Substitutions in a nanobody against ammonia monooxygenase

Target, a bacterial ammonia monooxygenase sequence: MTRLLSAVLADYGPGMVAFWCPGCQSNHPIRVGPEGHGASWGYNGNPDKPTFTPSVLIRTGHHIPSQAGKRCWCDANRERVEQGKEPHHFTCDVCHSFVTDGRIQFLSDCTHALAGQTVDLPEWPK

Starting binder, a 122-residue nanobody (VHH): EVQLVESGGGLVQPGGSLRLSCAASGFTLRFYYSSWVRQAPGKGLEWIGEIKTDGRTNYNPSLKSLVTISRDNSKNTLYLQMNSLRAEDTATYYCTAYYPFRPPGEEPEYYWGQGTTVTVSS

Here is the predicted structure of the unmutated complex.
């Protein structure tokens, strides 16, 4: 059950909040405190008009575990095609955004339909 | 200490079913994209599918009718249900967890289990 801090921001427990990304049509859990592992974002503390710093980059899809950050399954598909084999069917998605005062600005490298656009963060789907 | 530990592998007869488990510790699995990957003896890695932070799943199209990925957030555990097993499904099965959200310039946070072996043989 999603607990909301506001119409646009969910509480995901200590050090974690989430917004609904209209480009990805999905939740985006954002680490904003020292609890847990890995990188965290600066957060202005305003759940009605959140700002996260720096930008939020998502590169999703398919990854070869031993090659994290280096290769993805799309690279492996290219090699399969070069060898005359049938490629695996999947895609590599990118979502790169700035979230400022409750608006989300998508950079042009996004692979979804809202690339290059700035929109208000939507209310969480019911 | 971050860990992914697979279990539930073993010997199974052709046509059988098997459920693999992947227990996560040291982090909260529901904030991560999680996947299953397998490697048959002498073969490269094969992606089976994933479950995203919102619970949506994607599968390798060649395996889609045979596998189901699920996650139990209360147990911090990922599952792989496999049905109608064949000899070519003999492999080591790995689970992974990947936090796909990062500041630019940061390396992705990615964890890999030790694997569990499934042998399909009559």
């Amino acid at each position: 059950m999603t607990r909301l801090l506001s119409a646009v921001l969910a509480d995901y427990g200590p050090g974690m909040v989430a917004f609904w990304c209209p480009g990805c049509q999905s939740n985006h859990p954002i680490r904003v405190g020292p609890e847990g592992h890995g990188a965290s974002w600066g957060y202005n503390g305003n759940p009605d008009k959140p700002t996260f710093t720096p930008s939020v980059l998502i590169r999703t899809g398919h990854h070869i575990p031993s090659q994290a950050g280096k290769r993805c399954w799309c690279d492996a598909n290219r090699e399969r095609v070069e060898q005359g084999k049938e490629p695996h069917h999947f895609t590599c998605d990118v979502c790169h955004s700035f979230v400022t005062d409750g608006r989300i600005q998508f950079l042009s490298d996004c692979t979804h339909a809202l690339a290059g656009q700035t929109v208000d963060l939507p209310e969480w789907p019911k | 200490e971050v860990q992914l530990v697979e279990s539930g592998g073993g010997l199974v007869q052709p046509g059988g079913s098997l459920r693999l488990s992947c227990a996560a510790s040291g982090f909260t699995l529901r904030f991560y994209y999680s996947s299953w990957v397998r490697q048959a003896p002498g073969k490269g890695l094969e992606w089976i599918g994933e479950i995203k932070t919102d619970g949506r799943t994607n599968y390798n199209p060649s395996l889609k009718s045979l596998v189901t990925i699920s996650r139990d957030n209360s147990k911090n555990t990922l599952y792989l249900q496999m049905n109608s097993l064949r000899a070519e499904d003999t492999a080591t099965y790995y689970c992974t967890a990947y936090y796909p959200f990062r500041p630019p310039g940061e390396e992705p946070e990615y964890y890999w289990g030790q694997g569990t072996t499934v042998t399909v043989s009559s």

The site centres on two target strands, Gln25 to Arg31 and Val56 to Thr60, together with nearby loop residues such as Trp41. The nanobody's CDR loops meet these strands, while its framework rests against target Trp73, His89 and Phe90. Numbering runs sequentially along each chain and follows no antibody scheme. All structures and binding outcomes here are computed predictions, with no assay behind them.

Each mutant is made from the current lead, which at first is the starting binder.

1. Consider p.Asp54Lys, p.Tyr98Val and p.Pro100Val. In CDR2, Asp54 hydrogen-bonds to target Ser26 and Asn27. In CDR3, Tyr98 bonds to the backbone of target Arg59, and Pro100 only grazes that strand. Does the set raise, lower or preserve binding?

Result: It raises predicted binding, and all three substitutions enter the current lead. Val100 sits against target Ile58 and Val98 against target His63, while Lys54 makes little contact. Better nonpolar packing may outweigh the lost hydrogen bonds, but no single substitution can be credited.

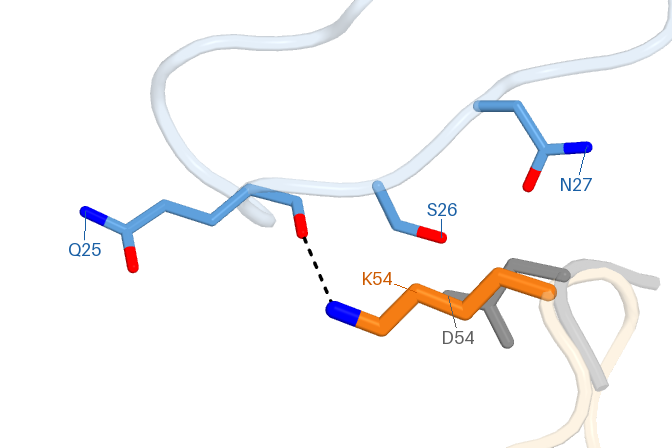
The p.Asp54Lys substitution beside target Gln25, Ser26 and Asn27, with the old side chain gray, the new one orange and target residues blue. Each close-up shows one of several predicted models, with close polar atoms joined by dashes; the discussion ignores those that don't recur across predictions.

2. Arg102 in CDR3 lies against target Leu57 and pairs with it backbone to backbone, holding its positive charge near target Arg59. Does p.Arg102Ser give better affinity than the current lead has?

Result: Yes, predicted affinity is better, and Ser102 is carried forward. Serine keeps the backbone bond and gives up the packing on Leu57. A small, neutral side chain probably helps by removing bulk and like charge from beside Arg59.

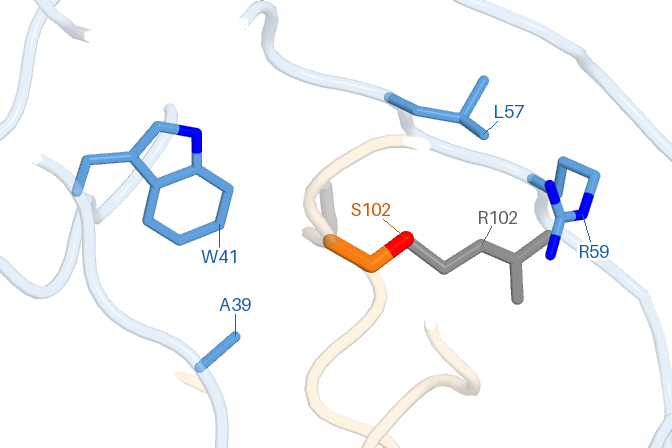
The p.Arg102Ser substitution with target Ala39, Trp41, Leu57 and Arg59.

3. Val100 touches target Ile58, and Ser102 holds the backbone bond to target Leu57. If we make p.Val100Pro and p.Ser102Arg, do we lose affinity?

Result: Yes, computed affinity falls sharply. Pro100 still reaches Ile58 and the backbone bond survives, but Arg102 again approaches target Arg59. Restoring arginine likely explains part of the loss, and proline may add to it by constraining the loop.

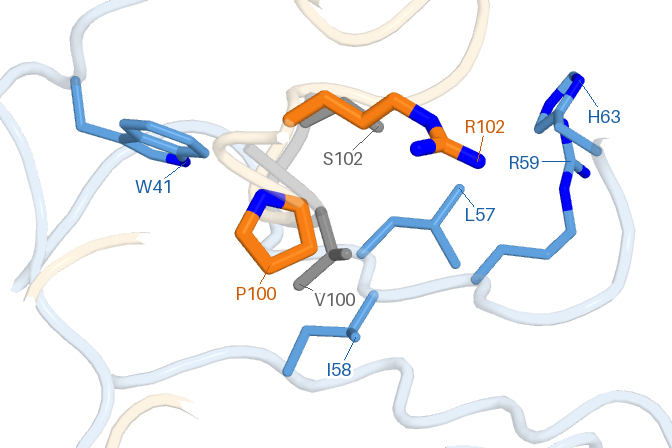
The p.Ser102Arg and p.Val100Pro substitutions near target Leu57, Ile58 and Arg59.

4. In CDR3, Phe101 nestles among target His28, Pro29, Trp41 and Ile58, Ser102 bonds to target Leu57, and Glu109 forms a salt bridge with target Arg31. Do p.Phe101Tyr, p.Ser102Thr and p.Glu109Gly together impair binding?

Result: Yes, modelled binding is severely impaired. The mutant cannot be placed reliably on the target, so its contacts are unknown. Glycine cannot form the salt bridge, but its share of the loss is not separable from the others.

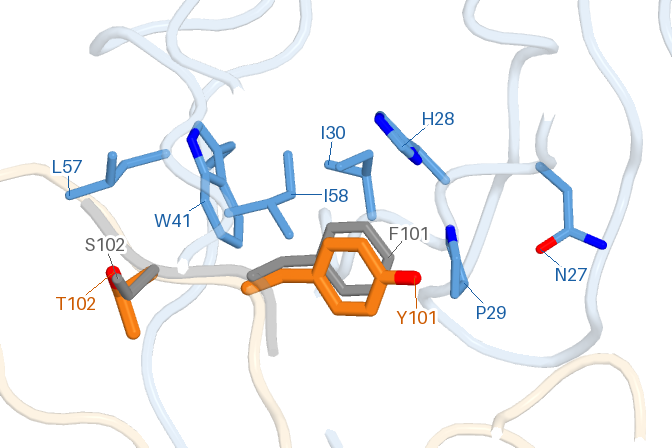
The p.Phe101Tyr and p.Ser102Thr substitutions with target His28, Pro29, Trp41, Leu57 and Ile58.

5. Tyr33 in CDR1 touches target Thr60. Tyr99 in CDR3 bonds to the target backbone at Pro29 and Arg31 and leans on Arg31 and Trp41, while Ser102 pairs with target Leu57. For binding, is the mutant with p.Tyr33Arg, p.Tyr99Val and p.Ser102Tyr an upgrade or a downgrade?

Result: A large predicted downgrade, with no trustworthy bound arrangement. Valine lacks the reach and hydroxyl of Tyr99, which is a plausible cause, although either other substitution could contribute.

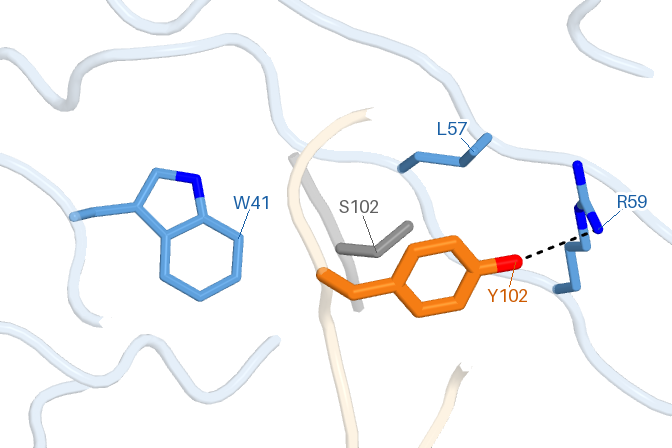
The p.Ser102Tyr substitution with target Trp41, Leu57 and Arg59.

6. Consider p.Pro104Lys, which replaces a CDR3 proline resting on target Pro54 and Ser55. Does it raise, lower or preserve binding?

Result: It lowers predicted binding. Lys104 lies against target His96 instead, and new contacts elsewhere, such as binder Pro108 with target His63, do not compensate. The compact, rigid proline probably fits this target loop and steadies CDR3 better than a flexible lysine does.

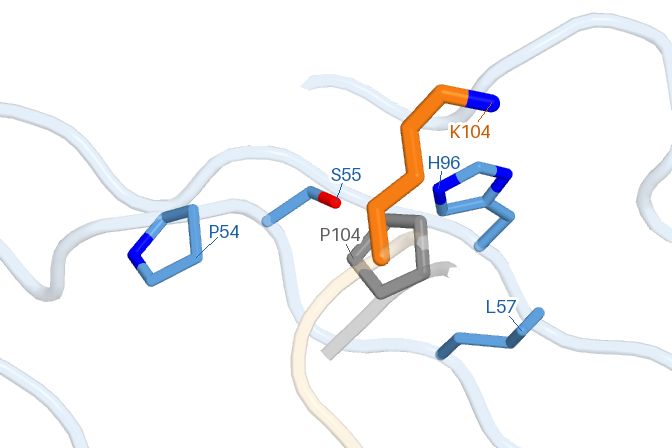
The p.Pro104Lys substitution with target Pro54, Ser55, Leu57 and His96.

7. Pro104 meets target Pro54 and Ser55. Further along CDR3, Glu106 brushes target Ala39 and Arg59, and Tyr111 has no lasting contact. Do p.Pro104Ile, p.Glu106Val and p.Tyr111Thr give better affinity than the current lead has?

Result: No, expected affinity is poorer. Ile104 makes a backbone bond to target Ser55 and touches target His96, Thr111 bonds to target His37, and Val106 finds no steady partner. However, binder Tyr32 loses its bond to target Arg31, and binder Thr53 loses contacts with target Asn27 and Pro29. This suggests a shift in how the nanobody sits, possibly from losing the proline.

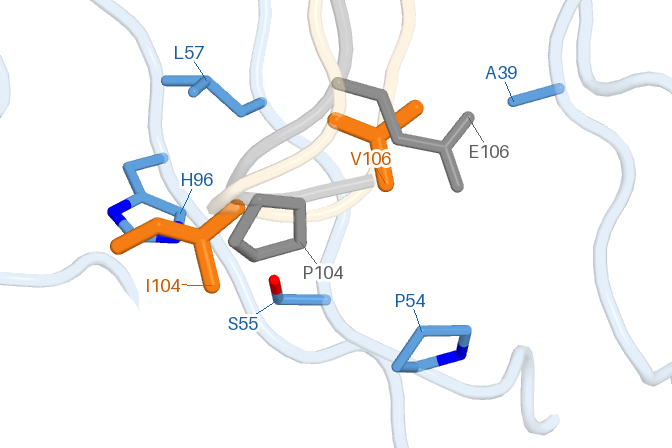
The p.Pro104Ile and p.Glu106Val substitutions with target Ala39, Pro54, Ser55 and His96.

8. Target Arg31 engages binder Tyr32 by a hydrogen bond and binder Glu109 by a salt bridge, while Ser102 pairs with target Leu57. If we make p.Tyr32Phe, p.Ser102Arg and p.Glu109Asp, do we lose affinity?

Result: Yes, predicted affinity drops steeply. Asp109 keeps the salt bridge and also reaches target His37 and Gly38, and Arg102 keeps the backbone bond, but Phe32 hardly meets Arg31. The missing hydroxyl and the bulkier residue at 102 are reasonable suspects, though neither is isolated here.

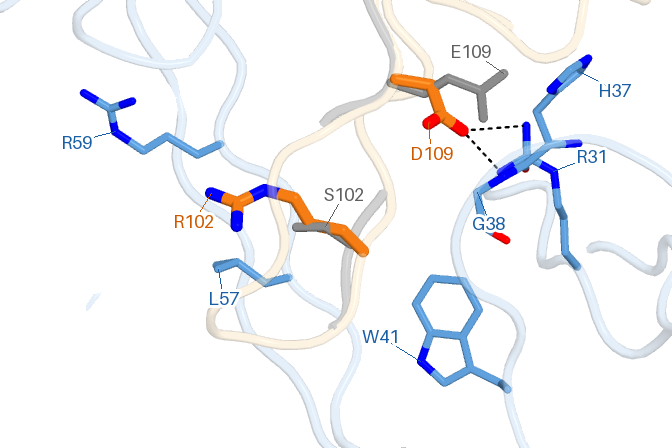
The p.Ser102Arg and p.Glu109Asp substitutions with target Arg31, His37, Gly38, Leu57 and Arg59.

9. Val100 touches target Ile58, Phe101 occupies the patch around target His28 and Trp41, and Pro104 covers target Pro54 and Ser55. Do p.Val100Pro, p.Phe101Tyr and p.Pro104Ala impair binding?

Result: Yes, computed binding is greatly impaired, and no dependable complex emerges. Adding one proline while removing another may reshape CDR3, but there are no contacts to confirm this.

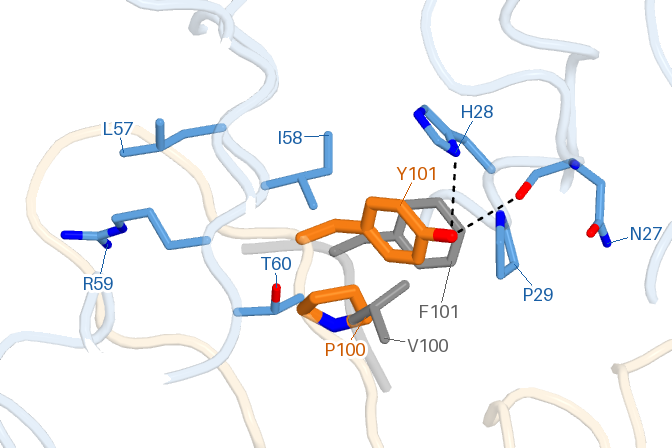
The p.Phe101Tyr and p.Val100Pro substitutions with target Asn27 to Pro29 and Leu57 to Thr60.

10. Tyr99 hydrogen-bonds to the backbone of target Pro29 and Arg31 and lies against target Arg31 and Trp41. For binding, is the p.Tyr99His mutant an upgrade or a downgrade?

Result: A major downgrade in the prediction, leaving the binder's placement uncertain. This lone substitution shows how much the model depends on Tyr99. Histidine is also aromatic and polar, but is probably too short to reach the backbone while maintaining the packing.

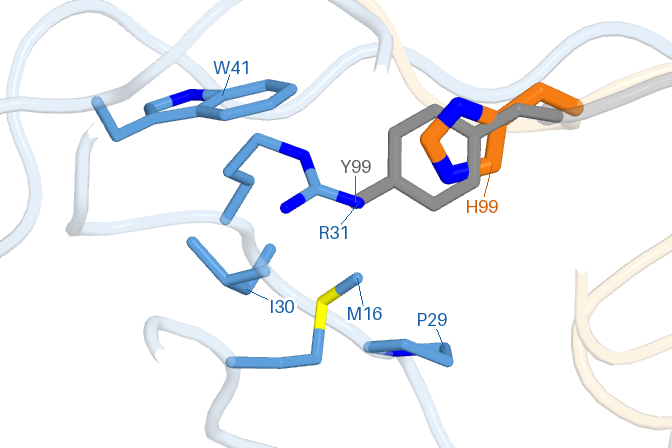
The p.Tyr99His substitution with target Pro29, Ile30, Arg31 and Trp41.

11. Consider p.Lys54Gly and p.Phe101Tyr. In the current lead, Lys54 touches target Trp20 and Asn27, with a backbone bond to the latter, and Phe101 contacts target His28, Pro29, Trp41 and Ile58. Does the pair raise, lower or preserve binding?

Result: It roughly preserves predicted binding, and the current lead stays. Gly54 retains the backbone bond, while Tyr101 keeps the ring's contacts and adds a bond to the backbone of target Asn27. Unless opposing effects cancel, the lysine side chain matters little, and Tyr101 alone is unlikely to explain mutants 4 and 9.

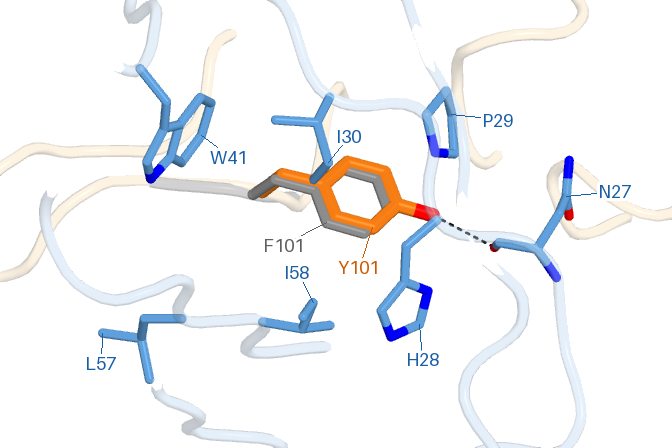
The p.Phe101Tyr substitution with target Asn27, His28, Pro29, Trp41 and Ile58.

12. Lys54 contacts target Trp20 and Asn27, Ser102 bonds to target Leu57, and Glu109 pairs its charge with target Arg31. Do p.Lys54Gly, p.Ser102Thr and p.Glu109Gly give better affinity than the current lead has?

Result: No, modelled affinity is poorer. Gly54 makes backbone bonds to target Ser26 and Asn27, and Thr102 adds a bond to Leu57. Yet the salt bridge disappears, as do the bond from binder Tyr32 to Arg31 and the packing of binder Tyr99 on target Trp41. A loosened hold around Arg31 is a likely explanation, though not an isolated one.

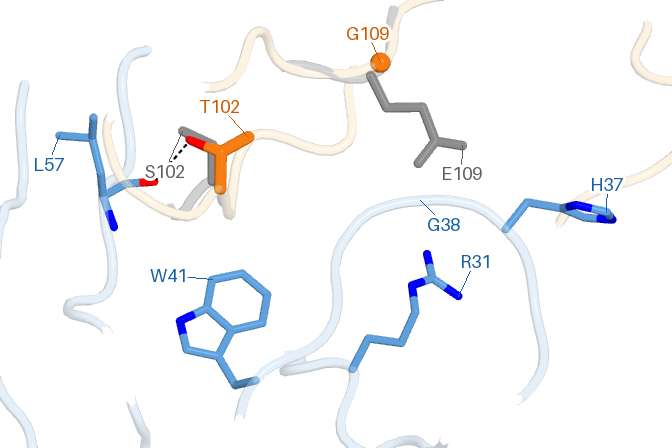
The p.Ser102Thr and p.Glu109Gly substitutions with target Arg31, His37, Trp41 and Leu57.

13. Arg56 in CDR2 has no persistent contact in the current lead, while Phe101 lies among target His28, Pro29, Trp41 and Ile58. If we make p.Arg56Asn and p.Phe101Leu, do we lose affinity?

Result: No, we gain predicted affinity, and both substitutions join the current lead. Leu101 keeps target His28, Trp41 and Ile58 and trades Pro29 for Ile30 and Val56. Binder Lys54 now bonds to the backbone of target Gln25. Branched leucine may fit among the aliphatic residues better than a flat ring, although Asn56, itself without a steady partner, could help indirectly.

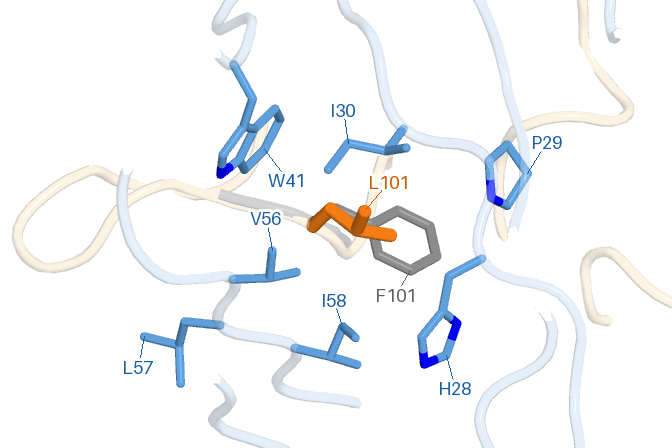
The p.Phe101Leu substitution with target His28, Ile30, Trp41, Val56 and Ile58.

14. Phe31 in CDR1 covers target Tyr12, Met16 and Pro29, Tyr99 bonds to the target backbone at Pro29 and Arg31, and Tyr111 now bonds to target His37. Do p.Phe31Leu, p.Tyr99Leu and p.Tyr111Phe impair binding?

Result: Yes, predicted binding is badly impaired, and the complex is too uncertain to read. Leucine has no hydroxyl, and given mutant 10, losing Tyr99 could be enough. The costs of the other two substitutions remain unknown.

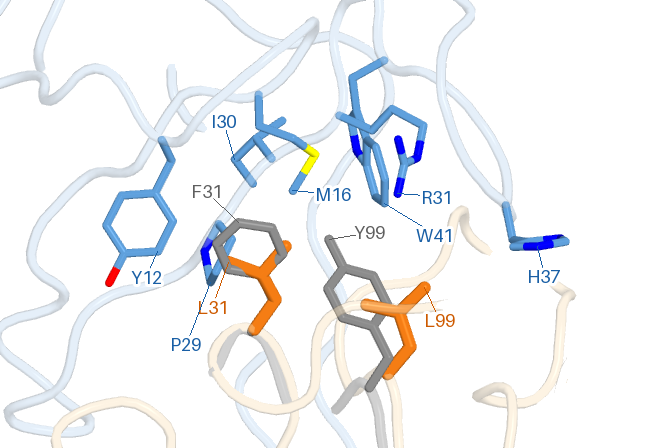
The p.Tyr99Leu and p.Phe31Leu substitutions with target Tyr12, Met16, Pro29, Arg31 and Trp41.

15. Tyr111, at the end of CDR3, hydrogen-bonds to target His37. For binding, is the p.Tyr111Arg mutant an upgrade or a downgrade?

Result: Neither; it is a sideways move in computed binding, and Tyr111 stays. Arg111 makes no lasting target contact, and binder Thr96 leaves target Pro65. The bond from position 111 to His37 therefore seems to contribute little.

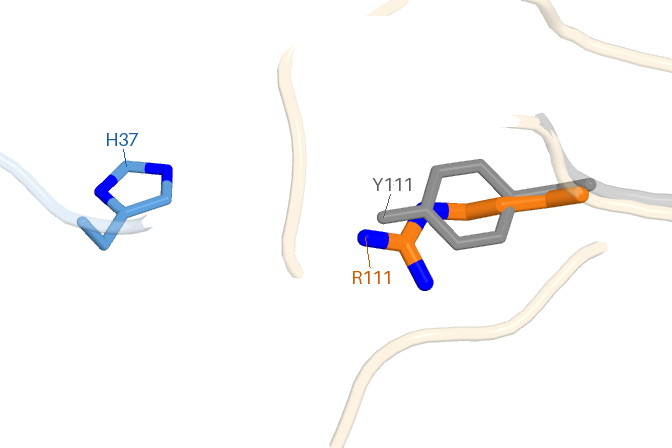
The p.Tyr111Arg substitution with target His37.

The best design overall is mutant 13, which carries p.Asp54Lys, p.Arg56Asn, p.Tyr98Val, p.Pro100Val, p.Phe101Leu and p.Arg102Ser. It is predicted to bind far better than the starting binder, and its interface is modelled with confidence.

Final sequence: EVQLVESGGGLVQPGGSLRLSCAASGFTLRFYYSSWVRQAPGKGLEWIGEIKTKGNTNYNPSLKSLVTISRDNSKNTLYLQMNSLRAEDTATYYCTAVYVLSPPGEEPEYYWGQGTTVTVSS

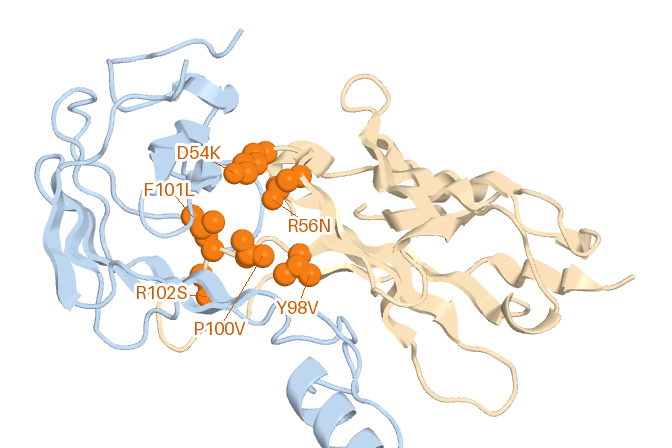
The whole final complex, with the target pale blue, the binder pale orange and side chains that differ from the start as orange spheres.

The predictions favor a binder whose CDR3 engages both target strands. They want tyrosine at binder position 99, bonding to the backbone of target Pro29 and Arg31, and a small, neutral serine at 102, pairing with target Leu57. Between these they favor nonpolar side chains: valine at 100 against target Ile58 and leucine at 101 against target Ile30, Trp41 and Val56, though each arrives alongside other substitutions. Proline is preferred at 104. An acidic residue at 109 and tyrosine at 32 appear useful for holding target Arg31. Binder Phe31, Thr53 and framework residues such as Trp47 extend the interface, but their individual worth is untested.

The predictions argue against replacing Tyr99 or Pro104, putting arginine at 102, and probably removing the partners of target Arg31. Position 111, and perhaps 54, allows more freedom. Extra hydrogen bonds do not by themselves promise better predicted binding, especially when established contacts are lost in exchange.